Q: How does a binder grip a surface that mixes greasy side chains with charged ones? That is the problem at this site on a DUF3781 domain-containing protein from the Terrabacteria group.

The target, possibly one domain of the full protein: MKKLIENLDKLHTTELGKIRILRNLEIENTDVVGYCKTIIKDPLSTITEKGKNFYISKADITLTVNKHSYTIITAHKKK

The starting minibinder, 73 residues long: DNAGVSAKELNRAVDEILAETKDDFKKLAKRLGESELRRVFRRRFYRRYGGQYSPSAVNIVYLIVYAEQMASL

Predicted structure:
């Protein structure tokens, strides 16, 4: 939990991750990683660690971040 | 990607798999250990798409499918 916040400078994503984040969250912001950082820093967000990932939830949004590499794998809206 | 597959092509494969596997993937994930689930996923992936995707590309697709299906527990 604190580990993710202390390592936000390592946060990054892939070309595929960018495509999924932009489309699934319906945003046009080209700074995808910066957008995700604002969600992670939000005190209303909930950070859960499961398996190899952090899951960050705020409202209907969930971000998935690999806990070892700090790669944003994908993002999606609540099912 | 490693085999010349674009991010757009991989994204399309992710969407196709998510549409096809909906509740089936969640059922498998509840029954199988992580290594078995990944092996079943790889087998089904190669059956559908053949060998055109590198192992690393298939793993990326698996990670996304897993994340989007399993986030709700």
């Amino acid at each position: 939990m604190k580990k993710l916040i202390e390592n936000l400078d390592k946060l990054h994503t892939t070309e595929l991750g960018k495509i999924r984040i932009l489309r699934n969250l319906e945003i046009e912001n080209t700074d995808v990683v910066g957008y995700c950082k604002t969600i992670i820093k939000d005190p209303l967000s909930t950070i859960t660690e499961k398996g190899k990932n952090f899951y960050i939830s705020k409202a209907d949004i969930t971000l998935t971040v690999n806990k070892h590499s700090y790669t944003i794998i994908t993002a999606h809206k609540k099912k | 990607d490693n085999a010349g597959v674009s991010a757009k092509e991989l994204n399309r494969a992710v969407d196709e798999i998510l549409a096809e596997t909906k509740d089936d993937f969640k059922k498998l994930a509840k029954r199988l250990g992580e290594s078995e689930l990944r092996r079943v996923f790889r087998r089904r992936f190669y059956r559908r798409y053949g060998g055109q995707y590198s192992p690393s590309a298939v793993n990326i697709v698996y990670l996304i499918v897993y994340a989007e299906q399993m986030a709700s527990l």

A: It has to cover the nonpolar patches while giving partners to any polar groups it shields from water. A target helix presents L16 and I19 beside R20 and R23, and nearby strands add Y55, I73, T74 and H76. The binder meets them with its first and third helices. All structures and binding changes here are computed predictions, not measurements.

Q: V40E: keep or toss, binding-wise?

A: V40, on the binder's second helix, has no lasting contact with the target. Either will do, as predicted binding is about the same. The glutamate finds no partner either, and although binder E68 loses a hydrogen bond to target N24, no clear cost follows. The parent sequence keeps valine.

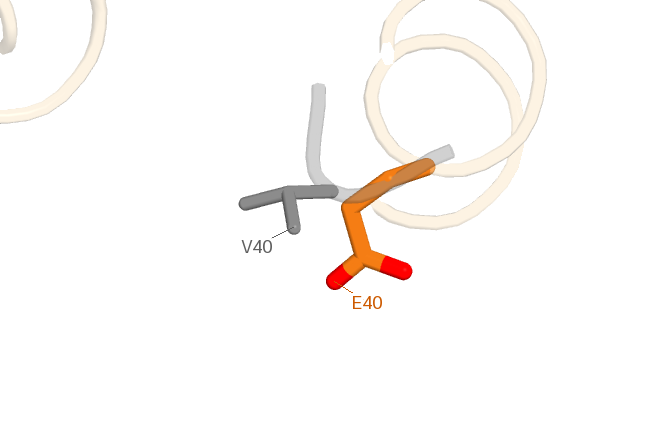
V40E, with the old side chain gray and the new one orange; target residues, otherwise blue, are too distant to be drawn. In every panel, a dashed line is a polar contact in that particular model; some don't hold up in repeat predictions, and the text doesn't count them.

Q: On the binder's first helix, K8 grazes target I19 and L10 rests against target L16. Does the K8H+L10K mutant hold on as well as before?

A: No, it is predicted to hold on far less well, and no reliable bound arrangement emerges. Putting a charge into a leucine-to-leucine contact is the likelier cause, though the two substitutions aren't separated.

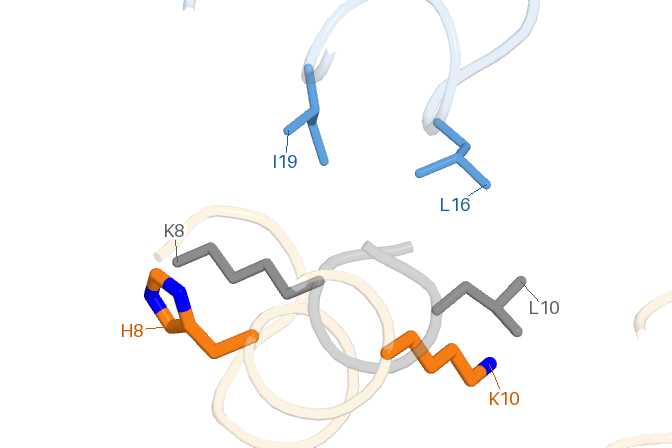
K8H+L10K laid onto the parent's pose, with target L16 and I19.

Q: If L73Q goes into the binder, is the complex more or less stable?

A: L73 is the binder's last residue and has no steady partner on the target. The modelled complex is about equally stable. Glutamine makes no lasting contact either, which probably explains the tolerance, and it isn't carried forward.

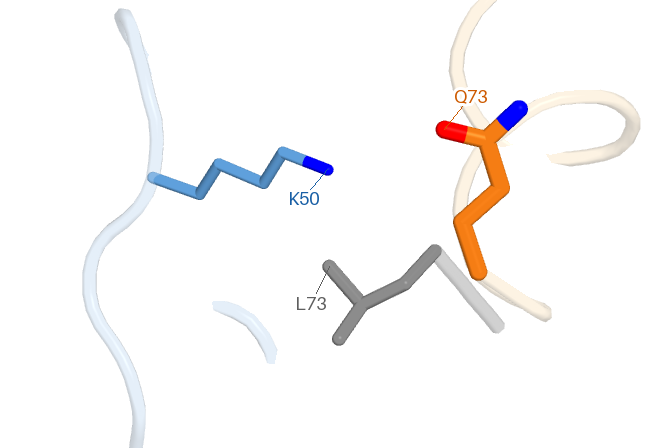
L73Q, with target K50.

Q: I'm thinking about V14W+L63W. Binder V14 lies against target R20, and binder L63, on the third helix, just brushes target I73. Worth it?

A: Probably not; binding is predicted to fall steeply. The mutant has no convincing placement on the target. One or both tryptophans may be too bulky to let the helices settle.

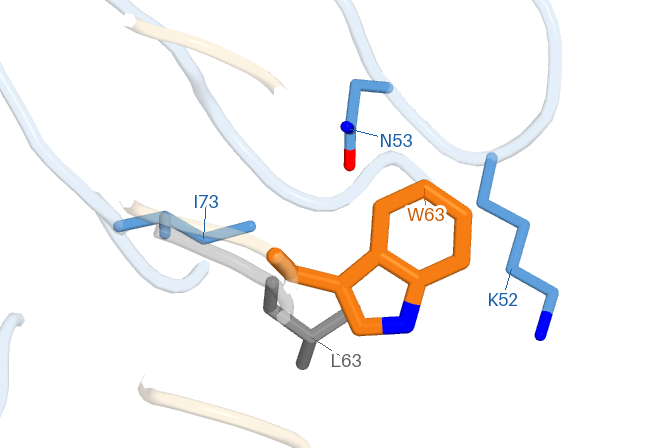
L63W, with target K52, N53 and I73.

Q: Any binding penalty from E68D+L73A?

A: Binder E68, on the third helix, forms a salt bridge with target R20, hydrogen-bonds to N24 and T74, and lies against T74 and H76, while binder L73 has no steady contact. Yes, a penalty is predicted. D68 keeps none of those contacts steadily. Aspartate has the same charge but is one carbon shorter, so lost reach is the likely reason, especially as position 73 tolerates glutamine.

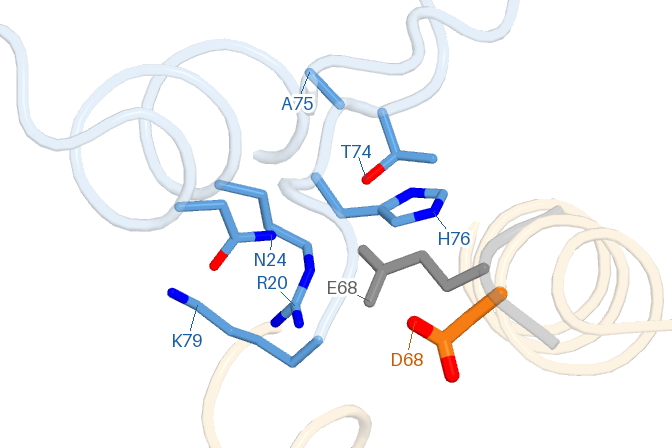
E68D, with target R20, N24, T74, A75, H76 and K79.

Q: L10M+V14Q changes the binder residues lying against target L16 and R20. Keep or toss?

A: Toss; computed binding worsens greatly, leaving no trustworthy pose to inspect. Flexible methionine and polar glutamine may be poor replacements for branched hydrocarbons here, but their shares of the loss are unknown.

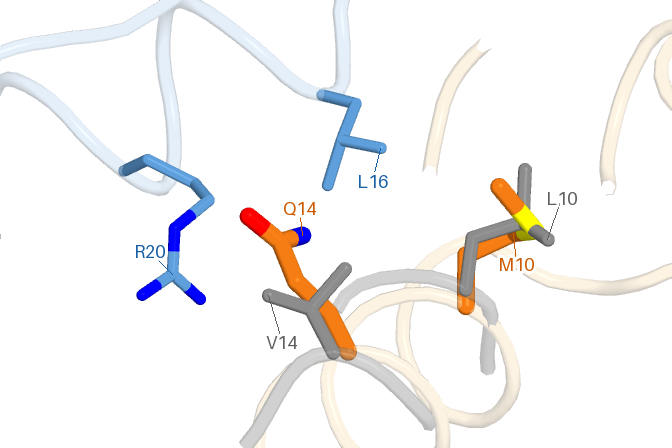
L10M+V14Q laid onto the parent's pose, with target L16 and R20.

Q: Binder N11, on the first helix, touches target L16 and I19 and hydrogen-bonds to R20. Does N11S still hold on as well?

A: Yes, about as well, by prediction. Serine gives up the packing but hydrogen-bonds to target R20, including a bond involving backbone, which may compensate. With no clear gain, the parent sequence keeps asparagine.

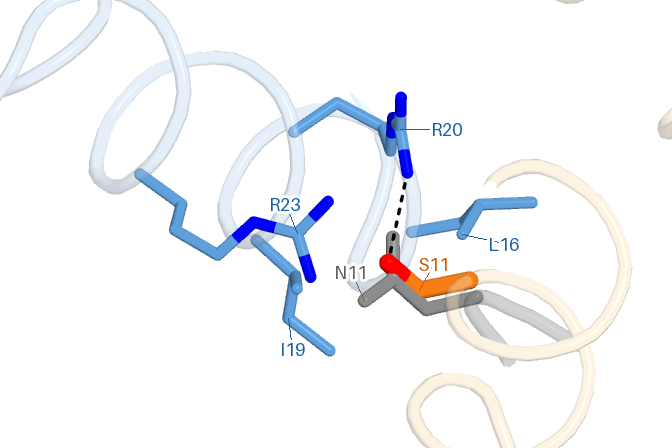
N11S, with target L16, I19, R20 and R23.

Q: And with N11T replacing that same asparagine, is the complex more or less stable?

A: Less stable, the prediction says. Threonine retains target I19 and the hydrogen bond to R20, but loses L16 and lacks serine's backbone bond. Its branch close to the main chain may also sit awkwardly in a helix.

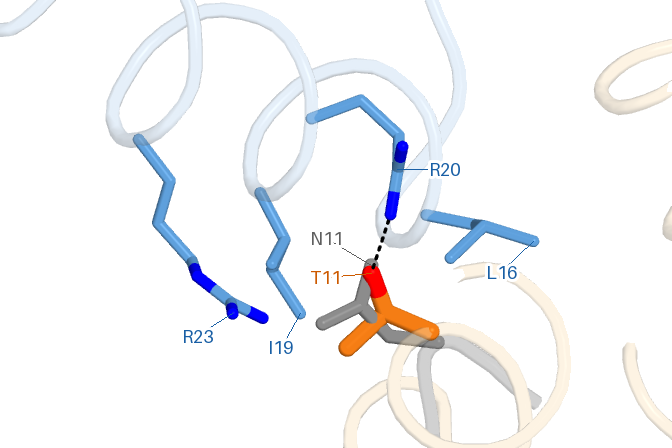
N11T, with target L16, I19, R20 and R23.

Q: What about E68Y, replacing the glutamate that links target R20, N24 and T74? Worth it?

A: Probably not; a large drop in binding is predicted, with no dependable docked structure. Tyrosine removes the negative charge facing the arginine and adds a rigid ring, and either could disrupt that polar cluster.

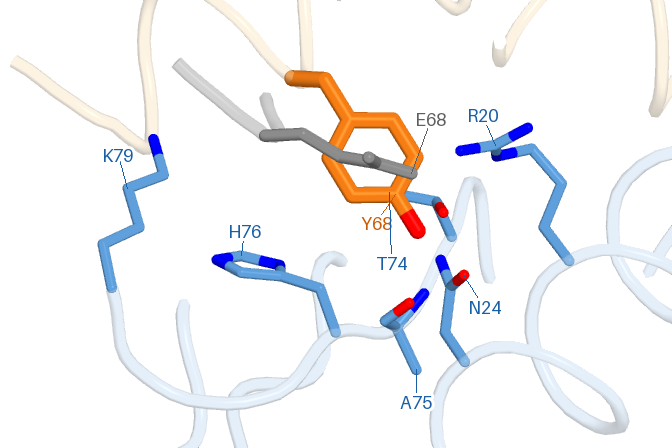
E68Y laid onto the parent's pose, with target R20, N24, T74, A75, H76 and K79.

Q: L63M+E68D shortens that glutamate and replaces the binder leucine that brushes target I73. Any penalty?

A: Yes, binding is expected to weaken. Binder M63 now rests on target I73, and binder E34 reaches target K50. Here D68 keeps target R20 and T74 but misses N24 and H76. The shorter acid again seems unable to serve all of glutamate's partners.

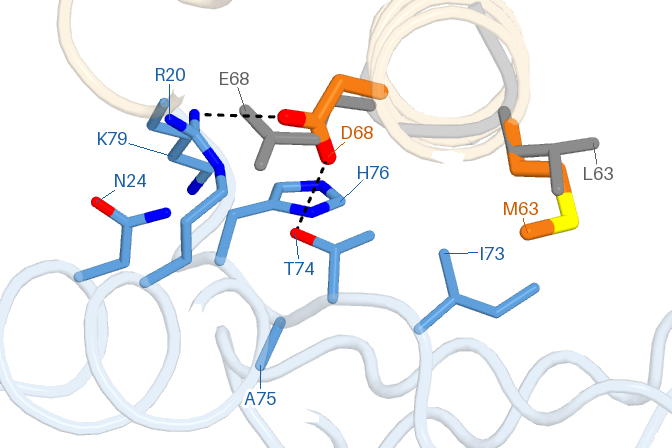
L63M+E68D, with target R20, N24, I73, T74, A75, H76 and K79.

Q: N11Q+E68D alters two binder residues that both bond to target R20. Keep or toss?

A: Toss; predicted binding is much worse, and the binder's position becomes uncertain. Lengthening one partner of the arginine while shortening another plausibly spoils the geometry on both sides, though N11Q's own effect isn't isolated.

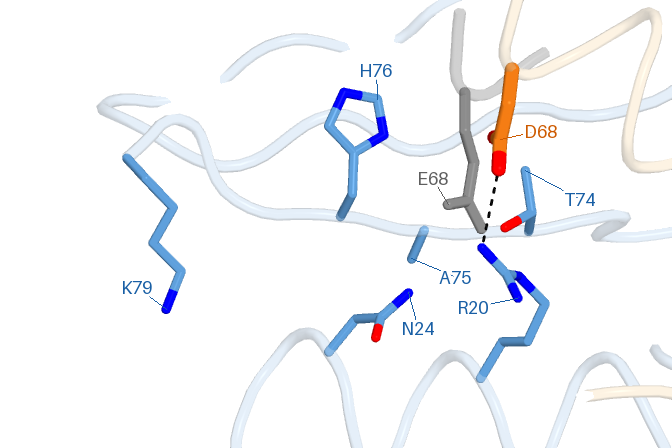
E68D from N11Q+E68D, with target R20, N24, T74, A75, H76 and K79.

Q: Binder I60, on the third helix, only skims target L16. Does I60V hold on as well as before?

A: Yes, modelled binding is essentially level. Valine skims the same leucine, so the missing carbon probably contributes little. The hydrogen bond from binder E68 to target N24 drops out, and the parent sequence stays as it is.

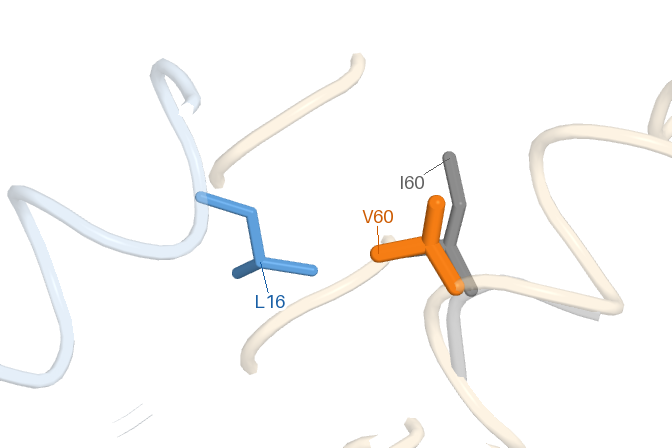
I60V, with target L16.

Q: On that helix, binder Y62 has no steady target contact and binder L63 lightly touches target I73. With Y62K+L63D, is the complex more or less stable?

A: Far more stable, by prediction, and this becomes the parent sequence. D63 sits against target I73, while K62 has no steady partner on the target. Binder E34 gains target K50, and binder E68 loses target H76. These contacts don't explain so large a gain. An acid may suit the lysines on this part of the target, but neither substitution can take the credit alone.

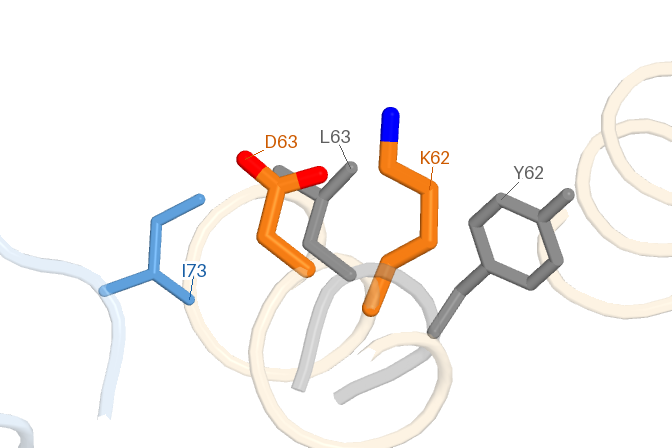
Y62K+L63D, with target I73.

Q: I'm considering N11D+T21N on the first helix. Binder N11 meets target L16, I19 and R20, and binder T21 has no lasting contact. Worth it?

A: Probably not; binding is predicted to fall sharply. That is despite salt bridges from D11 to target R20 and R23, and from binder D63 to target K52. N21 stays out of contact. Target L16 loses position 11, target N24 loses binder E68, target H76 loses binder A71, and binder K62 nears the like-charged target K52. Perhaps the new ion pairs can't repay those changes and the cost of stripping water from aspartate.

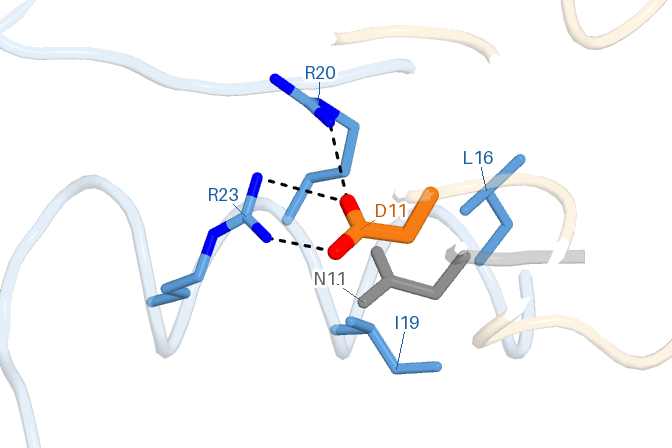
N11D, with target L16, I19, R20 and R23.

Q: Binder A71, near the end of the third helix, touches target H76 in the current parent. Any penalty from A71M?

A: None; it's a predicted bonus, and it joins the parent sequence. Methionine reaches target Y55, T62 and A75 as well as H76. Its long, flexible, nonpolar side chain probably covers strand surface that alanine leaves open.

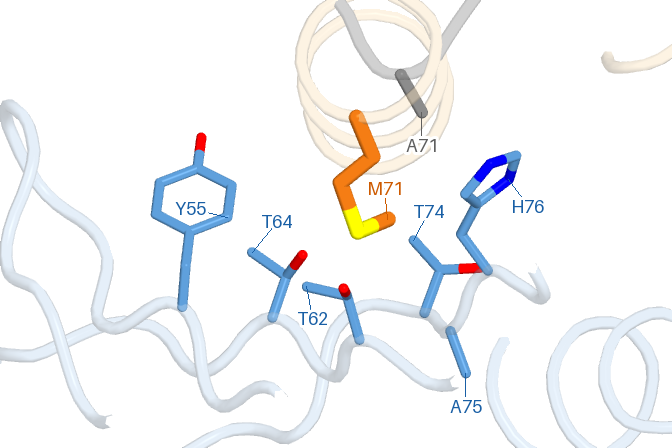
A71M, with target Y55, T62, T64, T74, A75 and H76.

Q: A7G+E34P: keep or toss?

A: Binder A7, on the first helix, rests against target E15. Binder E34, on the second, touches target K50 and hydrogen-bonds to the backbone of G51. Toss; computed binding worsens. G7 only grazes target E15, L16 and I19, P34 loses both contacts, and binder R38 approaches the similarly positive target K52. Glycine and proline also tend to destabilize helices, which may add to the cost.

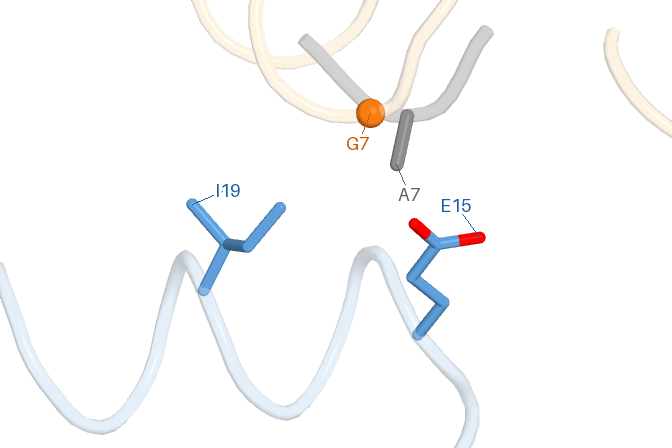
A7G, with target E15 and I19.

Q: Binder S72, at the tip of the third helix, hardly reaches target H76. Does S72W hold on as well?

A: No, it is predicted to hold on less well. Tryptophan lies against target H76 and K79, but binder M71 loses target A75. The ring may make its contacts at the expense of its neighbour's fit.

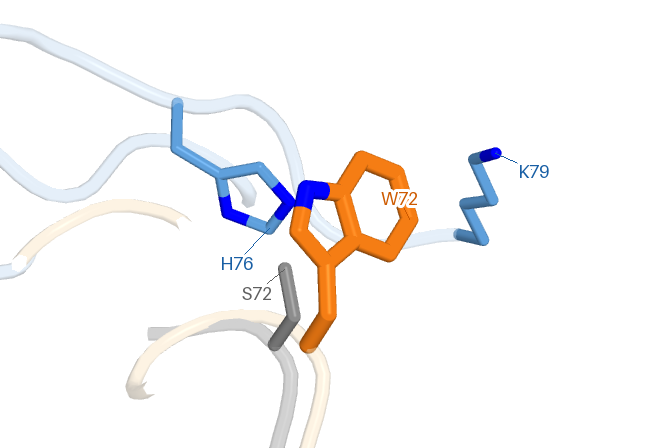
S72W, with target H76 and K79.

Q: Binder D1 has no steady target contact, and binder I60 now rests against target L16. With D1S+I60L, is the complex more or less stable?

A: More stable in the prediction, so both are carried forward. L60 touches target T14 as well as L16, although binder D63 loses target I73. S1 still has no partner, which points to leucine's shape as the likelier cause without isolating it.

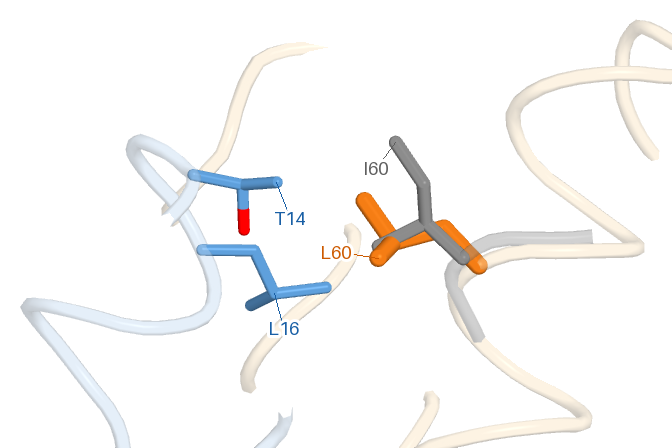
I60L, with target T14 and L16.

Q: Which design comes out best overall?

A: The one carrying D1S+I60L+Y62K+L63D+A71M. It is predicted to bind far better than the starting design, with a confidently modelled interface.

Its sequence: SNAGVSAKELNRAVDEILAETKDDFKKLAKRLGESELRRVFRRRFYRRYGGQYSPSAVNLVKDIVYAEQMMSL

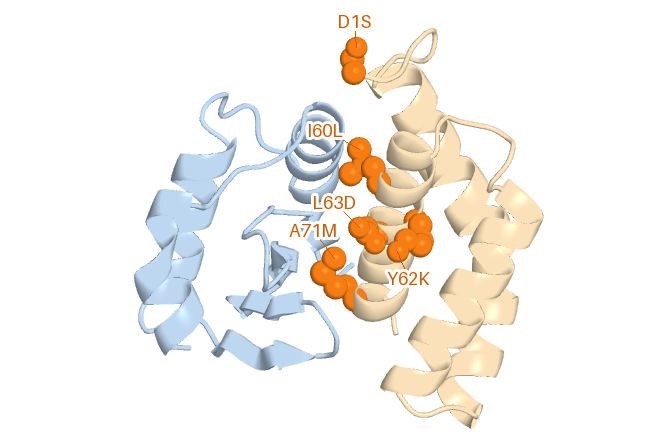
The final complex, with the target pale blue, the binder pale orange and side chains that differ from the start as orange spheres.

Q: So what does this target want from a binder?

A: The predictions favor well-placed partners for its arginines. Binder D15 pairs with target R20 and R23, and a full-length glutamate at binder position 68 links target R20, N24 and T74. Position 11 suits a small, neutral hydrogen-bonding residue, asparagine or serine.

Around that polar centre they favor aliphatic packing. Binder L10, L60 and I64 surround target L16, and binder V14 lies along target R20. Binder A7 and A67 meet target E15 and T64 respectively, and binder M71 spreads over the strands. They also favor binder K62 and D63 as a pair, for reasons the contacts leave unclear.

They argue against shortening binder E68 or making it aromatic, and against threonine at 11 or tryptophan at 72. On the weaker evidence of paired substitutions, they also disfavor replacing L10 and V14, aspartate or glutamine at 11, and glycine or proline in the contacting helices. An added contact or salt bridge is no guarantee of better predicted binding, since it can cost the fit nearby.